Student: The target is extracellular metalloproteinase 3 from Beauveria, possibly just one domain: MVTQAPSTFKRTQTPFPPLTPTERAICKSYGGWTNFMASMGLKPWDQEDADEGKAIIASFAHDKEEEDKAKQNK

The starting nanobody, numbered sequentially, is: QVQLVESGGGSVQAGGSLRLSCAASGRTDSISVVAWFRQAPGKERENVAVINVKKGGTYYAESVKGRFTISRDNAKNTVYLQMNSLKPEDTAVYYCAARSRRSGGYYYGPGFAYWGQGTQVTVSS

Tutor: All structures and binding effects here are computed, not measured.

Student: The first trial is Tyr107Lys, in the binder's CDR3. The tyrosine has no lasting contact with the target.

Tutor: It ranks worse, so the starting design stays. The variant's placement is too uncertain for contacts to explain why.

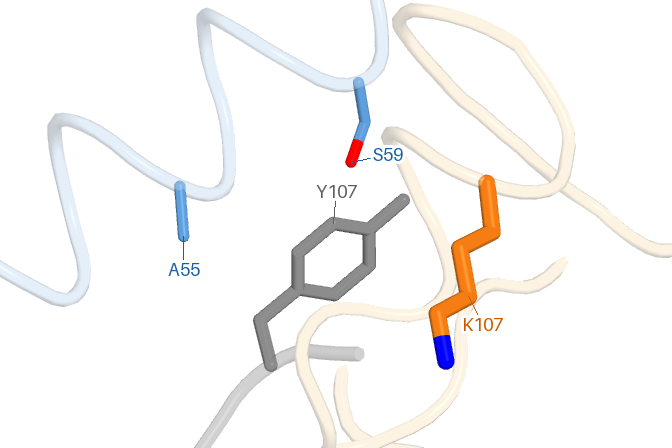
Tyr107Lys overlaid on the earlier pose near target Ala55 and Ser59, with the old side chain gray, the new orange and target residues blue. Dashes in these pictures mark polar contacts in a single prediction; a bond that most other predictions lack is treated as absent in the text.

Student: What about Tyr59Phe, in CDR2? The tyrosine rests against target Tyr30 and Ser39 and hydrogen-bonds to the Tyr30 backbone.

Tutor: It ranks far better and becomes the current lead. Phenylalanine keeps the packing without the hydrogen bond. Binder Arg101 gains a salt bridge to target Glu48, and binder Phe112 a backbone hydrogen bond to target Asp63. Perhaps partly burying the hydroxyl costs more than its bond repays.

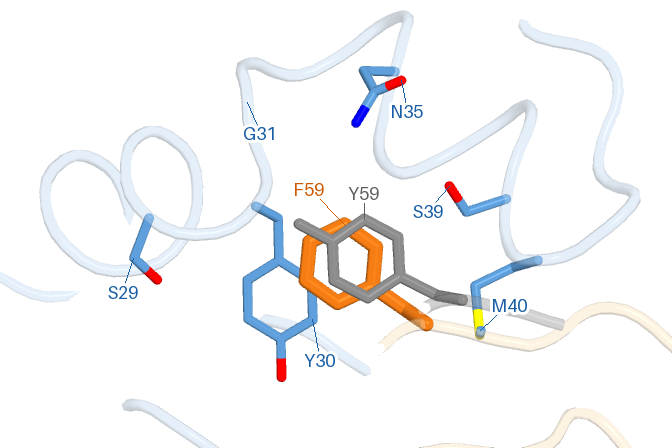
Tyr59Phe with target Tyr30, Ser39 and Met40.

Student: Next is Tyr107Ile/Pro110Tyr. In the current lead, these CDR3 residues lie against target Ala55 and His62, respectively.

Tutor: The pair is strongly disfavored by the calculation. Ile107 makes no stable contact, Tyr110 meets target Ala58 instead, and Phe112 loses its backbone bond. The loop may sit differently, through either mutation.

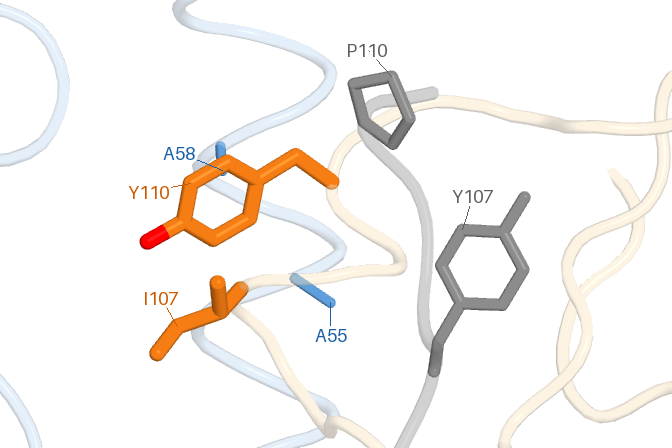
Tyr107Ile/Pro110Tyr near target Ala55 and Ala58, with the old binder overlaid on the new pose.

Student: And Lys55Arg, in CDR2? The lysine touches target Gly41 and Leu42 and forms a salt bridge with Asp49.

Tutor: That is predicted to weaken binding. Arginine keeps the bridge and hydrogen-bonds to the Gly41 backbone, but binder Asn52 leaves target Met40 and the Arg101 bridge disappears. Those losses may outweigh the gain here.

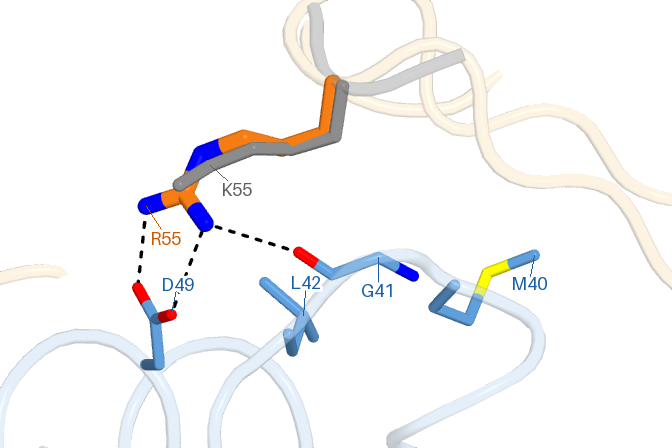
Lys55Arg with target Gly41, Leu42 and Asp49.

Student: How does Gly109Pro fare? This CDR3 glycine has no regular target contact.

Tutor: It ranks worse. Proline adds no contact, and Phe112 loses its backbone bond to target Asp63. A stiffer loop might seat that phenylalanine less well.

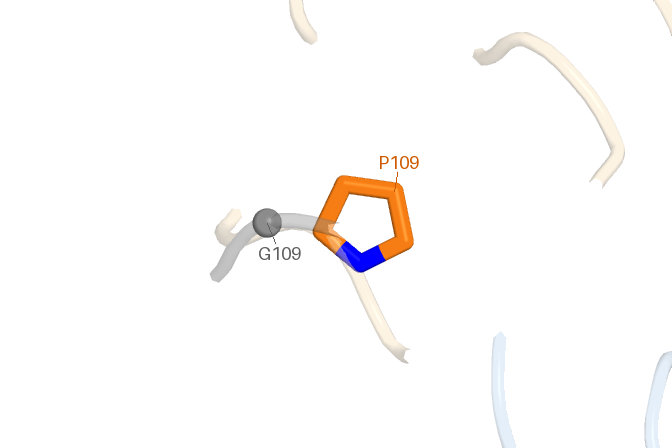
Gly109Pro, with the old binder overlaid on the new pose.

Student: Then Thr58Gln, in CDR2, where the threonine's backbone hydrogen-bonds to that of target Ser39?

Tutor: It is a much poorer predicted binder. The bond survives, and binder Gly111 even gains one to target Ser59, so the contacts don't explain the drop.

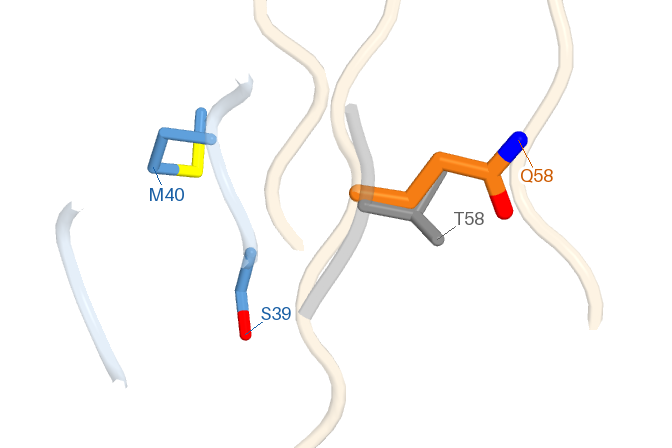
Thr58Gln with target Ser39 and Met40.

Student: Take Val33Pro/Thr58Arg/Phe59Ile. Val33, in CDR1, touches target Ile56, Thr58 bonds to Ser39, and Phe59 lies against Tyr30 and Ser39.

Tutor: The calculation disfavors it. Those contacts persist, and Ile59 also reaches target Phe36 and Met40. However, binder Ala35 leaves target Phe60, the Arg101 bridge goes, and binder Glu44 nears the like-charged target Glu67. These shifts may matter, but no single mutation can be blamed.

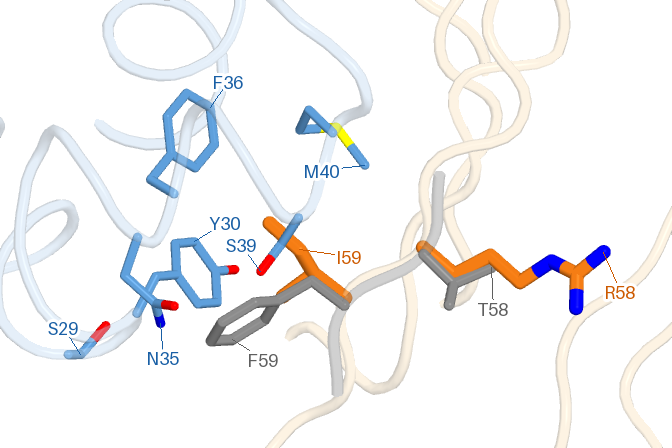
Thr58Arg and Phe59Ile with target Tyr30, Phe36, Ser39 and Met40.

Student: What of Tyr106Asn/Phe112Asn, in CDR3? Tyr106 touches target Asp51, while Phe112 covers Ser59 and Phe60 and bonds to Asp63.

Tutor: It ranks far worse. Neither asparagine holds a contact, binder Asn47 loses target Tyr30 and Phe60, and the Arg101 bridge breaks. Small polar groups probably replace these rings poorly, especially beside the hydrophobic Phe60.

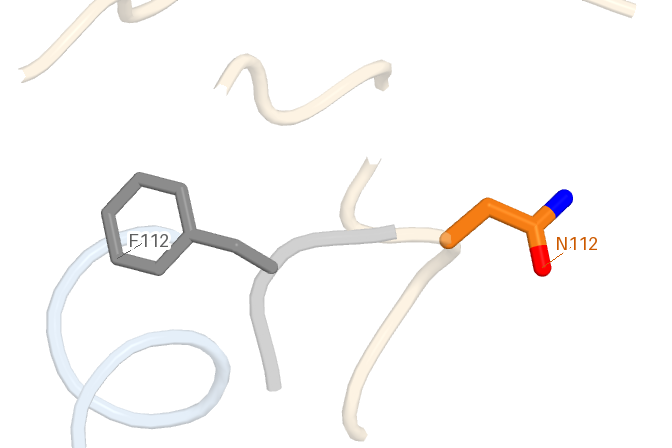
Phe112Asn, with the old binder overlaid on the new pose.

Student: Now Thr58Leu/Pro110His/Phe112Val, replacing the binder residues that meet target Ser39, His62 and the patch around Phe60, respectively.

Tutor: Together they are predicted to weaken binding. Leu58 keeps the backbone bond, His110 moves to target Ala58, and Val112 only grazes target Ser59. Binder Ala35 and Asn47 also leave Phe60. Valine may be too short, though it isn't tested alone.

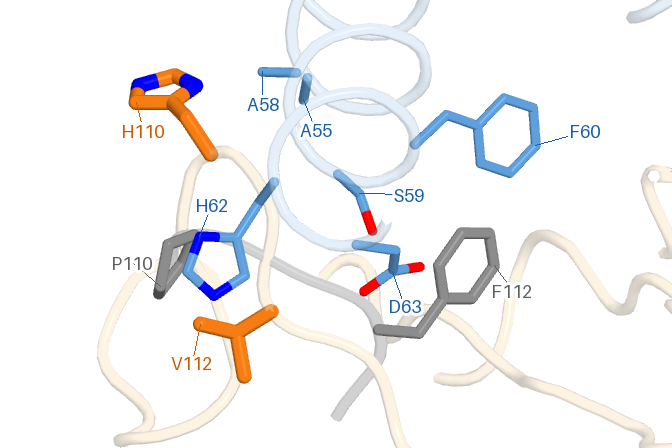
Pro110His and Phe112Val with target Ala58, Ser59, Phe60 and His62.

Student: And Gly109Pro/Phe112Leu? The glycine has no lasting contact, and the phenylalanine meets target Ser59, Phe60 and Asp63.

Tutor: This ranks better, and both mutations enter the current lead. Leu112 keeps the Phe60 packing and Asp63 backbone bond, while Pro109 stays out of contact. Binder Arg45 gains a salt bridge to target Glu67, though Asn47 loses Tyr30 and Phe60. Since Gly109Pro alone ranks worse, leucine appears to suit the proline-containing loop better than phenylalanine does.

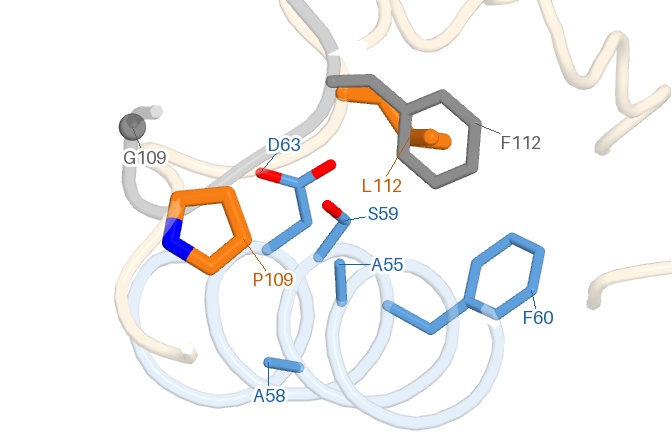
Gly109Pro/Phe112Leu with target Ser59, Phe60 and Asp63.

Student: Next comes Ser32Arg/Tyr106Ala/Leu112Met. Ser32, in CDR1, hydrogen-bonds to target Glu52, Tyr106 now has no stable contact, and Leu112 meets Phe60 and Asp63.

Tutor: It is strongly disfavored by the calculation. Met112 keeps those contacts, and Ala106 makes none. Arg32 forms a salt bridge with Glu52, but binder Arg99 loses its own. The arginines may compete, although the other mutations could contribute.

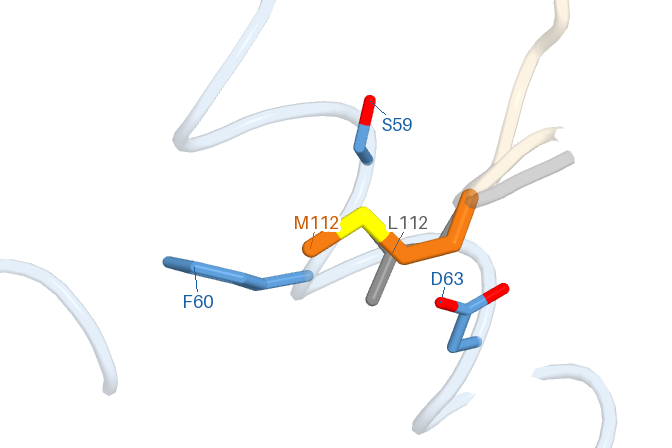
Leu112Met with target Ser59, Phe60 and Asp63.

Student: What about Lys55Arg/Thr58Gln/Ala113Gly? Lys55 meets target Gly41, Leu42 and Asp49, Thr58 bonds to Ser39, and Ala113, in CDR3, has no regular contact.

Tutor: This is a better predicted binder and becomes the current lead. Arg55 adds a hydrogen bond to the Gly41 backbone, Gln58 keeps its bond, Gly113 stays clear, and Ser32 loses its bond to target Glu52. The first two mutations each rank worse on an earlier lead, so context seems to matter. Glycine might relax CDR3, but its effect isn't isolated.

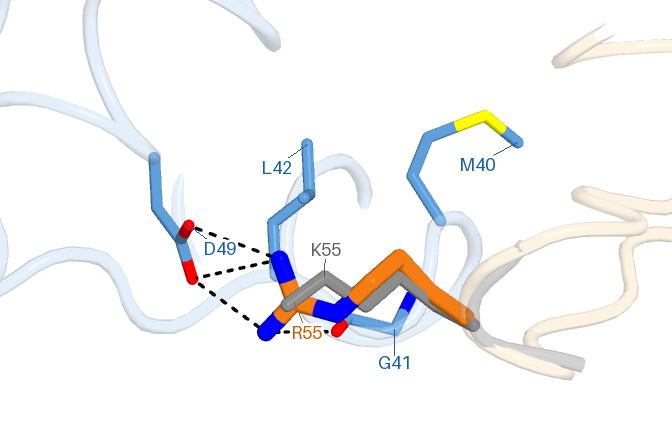
Lys55Arg with target Met40, Gly41, Leu42 and Asp49.

Student: Then Arg102Asp, reversing a CDR3 charge that has no lasting target contact?

Tutor: It ranks about the same and isn't kept. Aspartate also stays clear, which probably explains the tolerance, though binder Trp115 now touches target Asp63.

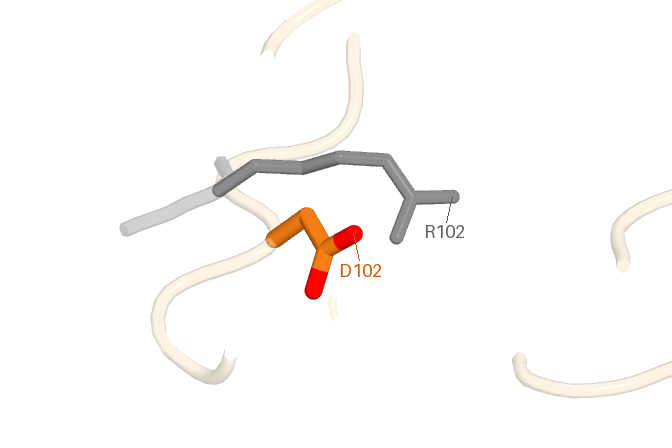
Arg102Asp, with no target residue close enough to draw.

Student: And Ser100Ala, at another CDR3 position without a stable contact?

Tutor: Predicted binding is essentially unchanged, so the current lead stays. Alanine makes no contact either, and the hydroxyl seems dispensable.

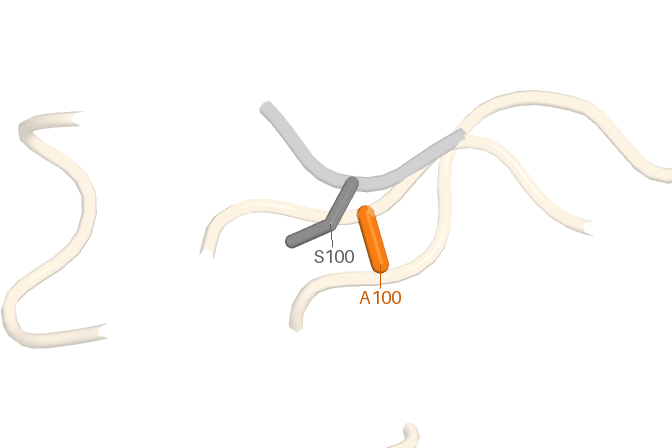
Ser100Ala, with no target residue close enough to draw.

Student: How about Gly111Glu? This CDR3 glycine just brushes target Ser59, His62 and Asp63.

Tutor: It is predicted to weaken binding greatly. Glutamate finds no lasting partner, binder Arg99 switches from target Glu52 to Asp63, and binder Val50 leaves target Phe60. Added bulk and negative charge near Asp63 probably displace the loop.

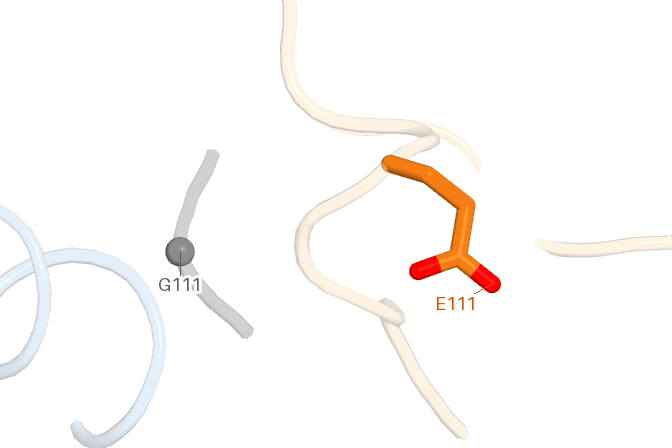
Gly111Glu, with the old binder overlaid on the new pose.

Student: Consider Ser100Ala/Arg102Asp/Tyr108Val. None of these CDR3 residues consistently touches the target.

Tutor: The calculation is about neutral, and the current lead stands. The replacements also stay out of contact, suggesting these side chains contribute little.

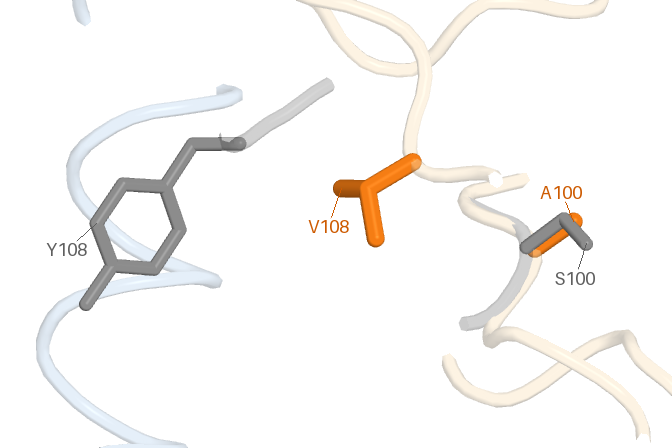
Ser100Ala and Tyr108Val, with the old binder overlaid on the new pose.

Student: What does Val50Ser do? This CDR2 valine sits against target Met40 and Phe60.

Tutor: It ranks worse. Serine only skims target Tyr30 and Met40, and no longer reaches Phe60. Despite new contacts elsewhere, a small polar side chain probably leaves this hydrophobic patch poorly covered.

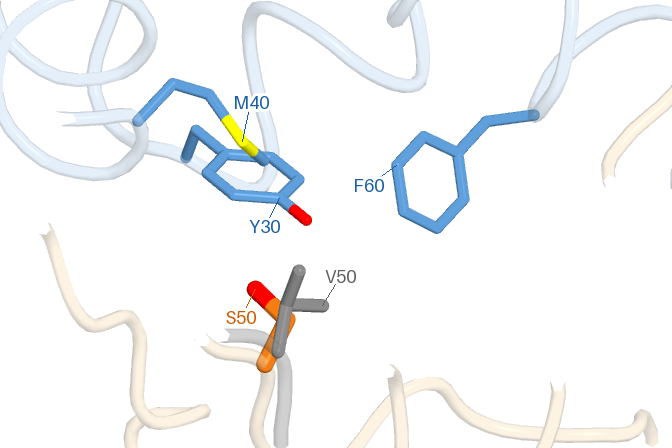
Val50Ser with target Tyr30, Met40 and Phe60.

Student: And Ser32Asp/Arg55Ser/Arg101Leu? Ser32 grazes target Glu52, Arg55 meets Gly41, Leu42 and Asp49, and Arg101 now forms a salt bridge with Glu52.

Tutor: It is a poorer predicted binder. Ser55 bonds to the target's Met40 backbone but loses Leu42 and Asp49, Leu101 scarcely reaches Glu52, and Asp32 puts a like charge beside it. Two lost salt bridges plus repulsion are the likely cause, with each mutation's share unknown.

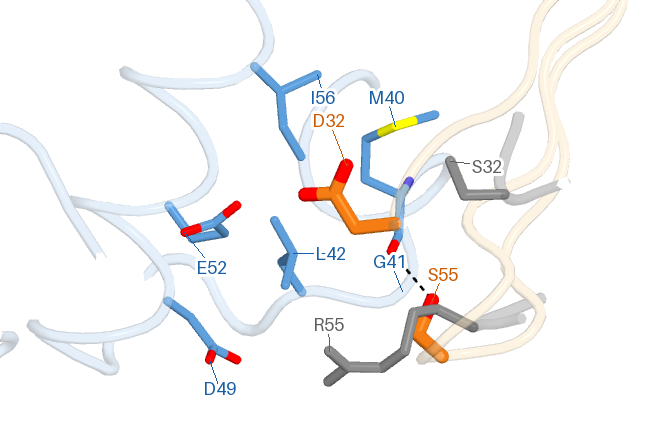
Ser32Asp and Arg55Ser with target Met40, Leu42, Asp49 and Glu52.

Student: Which design comes out best?

Tutor: The one carrying Lys55Arg/Thr58Gln/Tyr59Phe/Gly109Pro/Phe112Leu/Ala113Gly, which ranks far better than the start and has a confidently predicted interface: QVQLVESGGGSVQAGGSLRLSCAASGRTDSISVVAWFRQAPGKERENVAVINVKRGGQFYAESVKGRFTISRDNAKNTVYLQMNSLKPEDTAVYYCAARSRRSGGYYYPPGLGYWGQGTQVTVSS

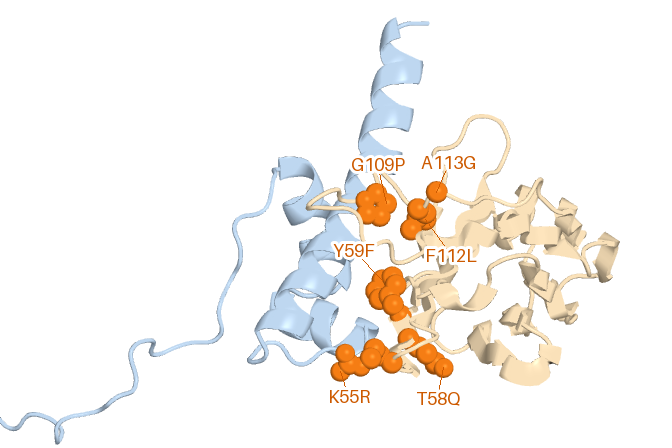
The final complex, with the target pale blue, the binder pale orange and changed side chains as orange spheres.

Student: So what does this target want from a binder?

Tutor: The predictions favor hydrophobic cover for target Met40, Ile56 and Phe60, supplied by binder Val33, Ala35, Phe37, Val50 and Leu112. They prefer phenylalanine to tyrosine at binder position 59, against target Tyr30, and retain Pro110 against target His62. Around that core, they favor positive charge: binder Arg55 facing target Asp49, and Arg99 and Arg101 facing Glu52. Binder positions 58 and 112 add backbone bonds to target Ser39 and Asp63, though the preferred side chains depend on context.

They disfavor serine at binder position 50, glutamate in place of Gly111, and combinations that put asparagine or valine at 112 or either charge at 32. Binder positions 100, 102 and 108 tolerate the mutations tried.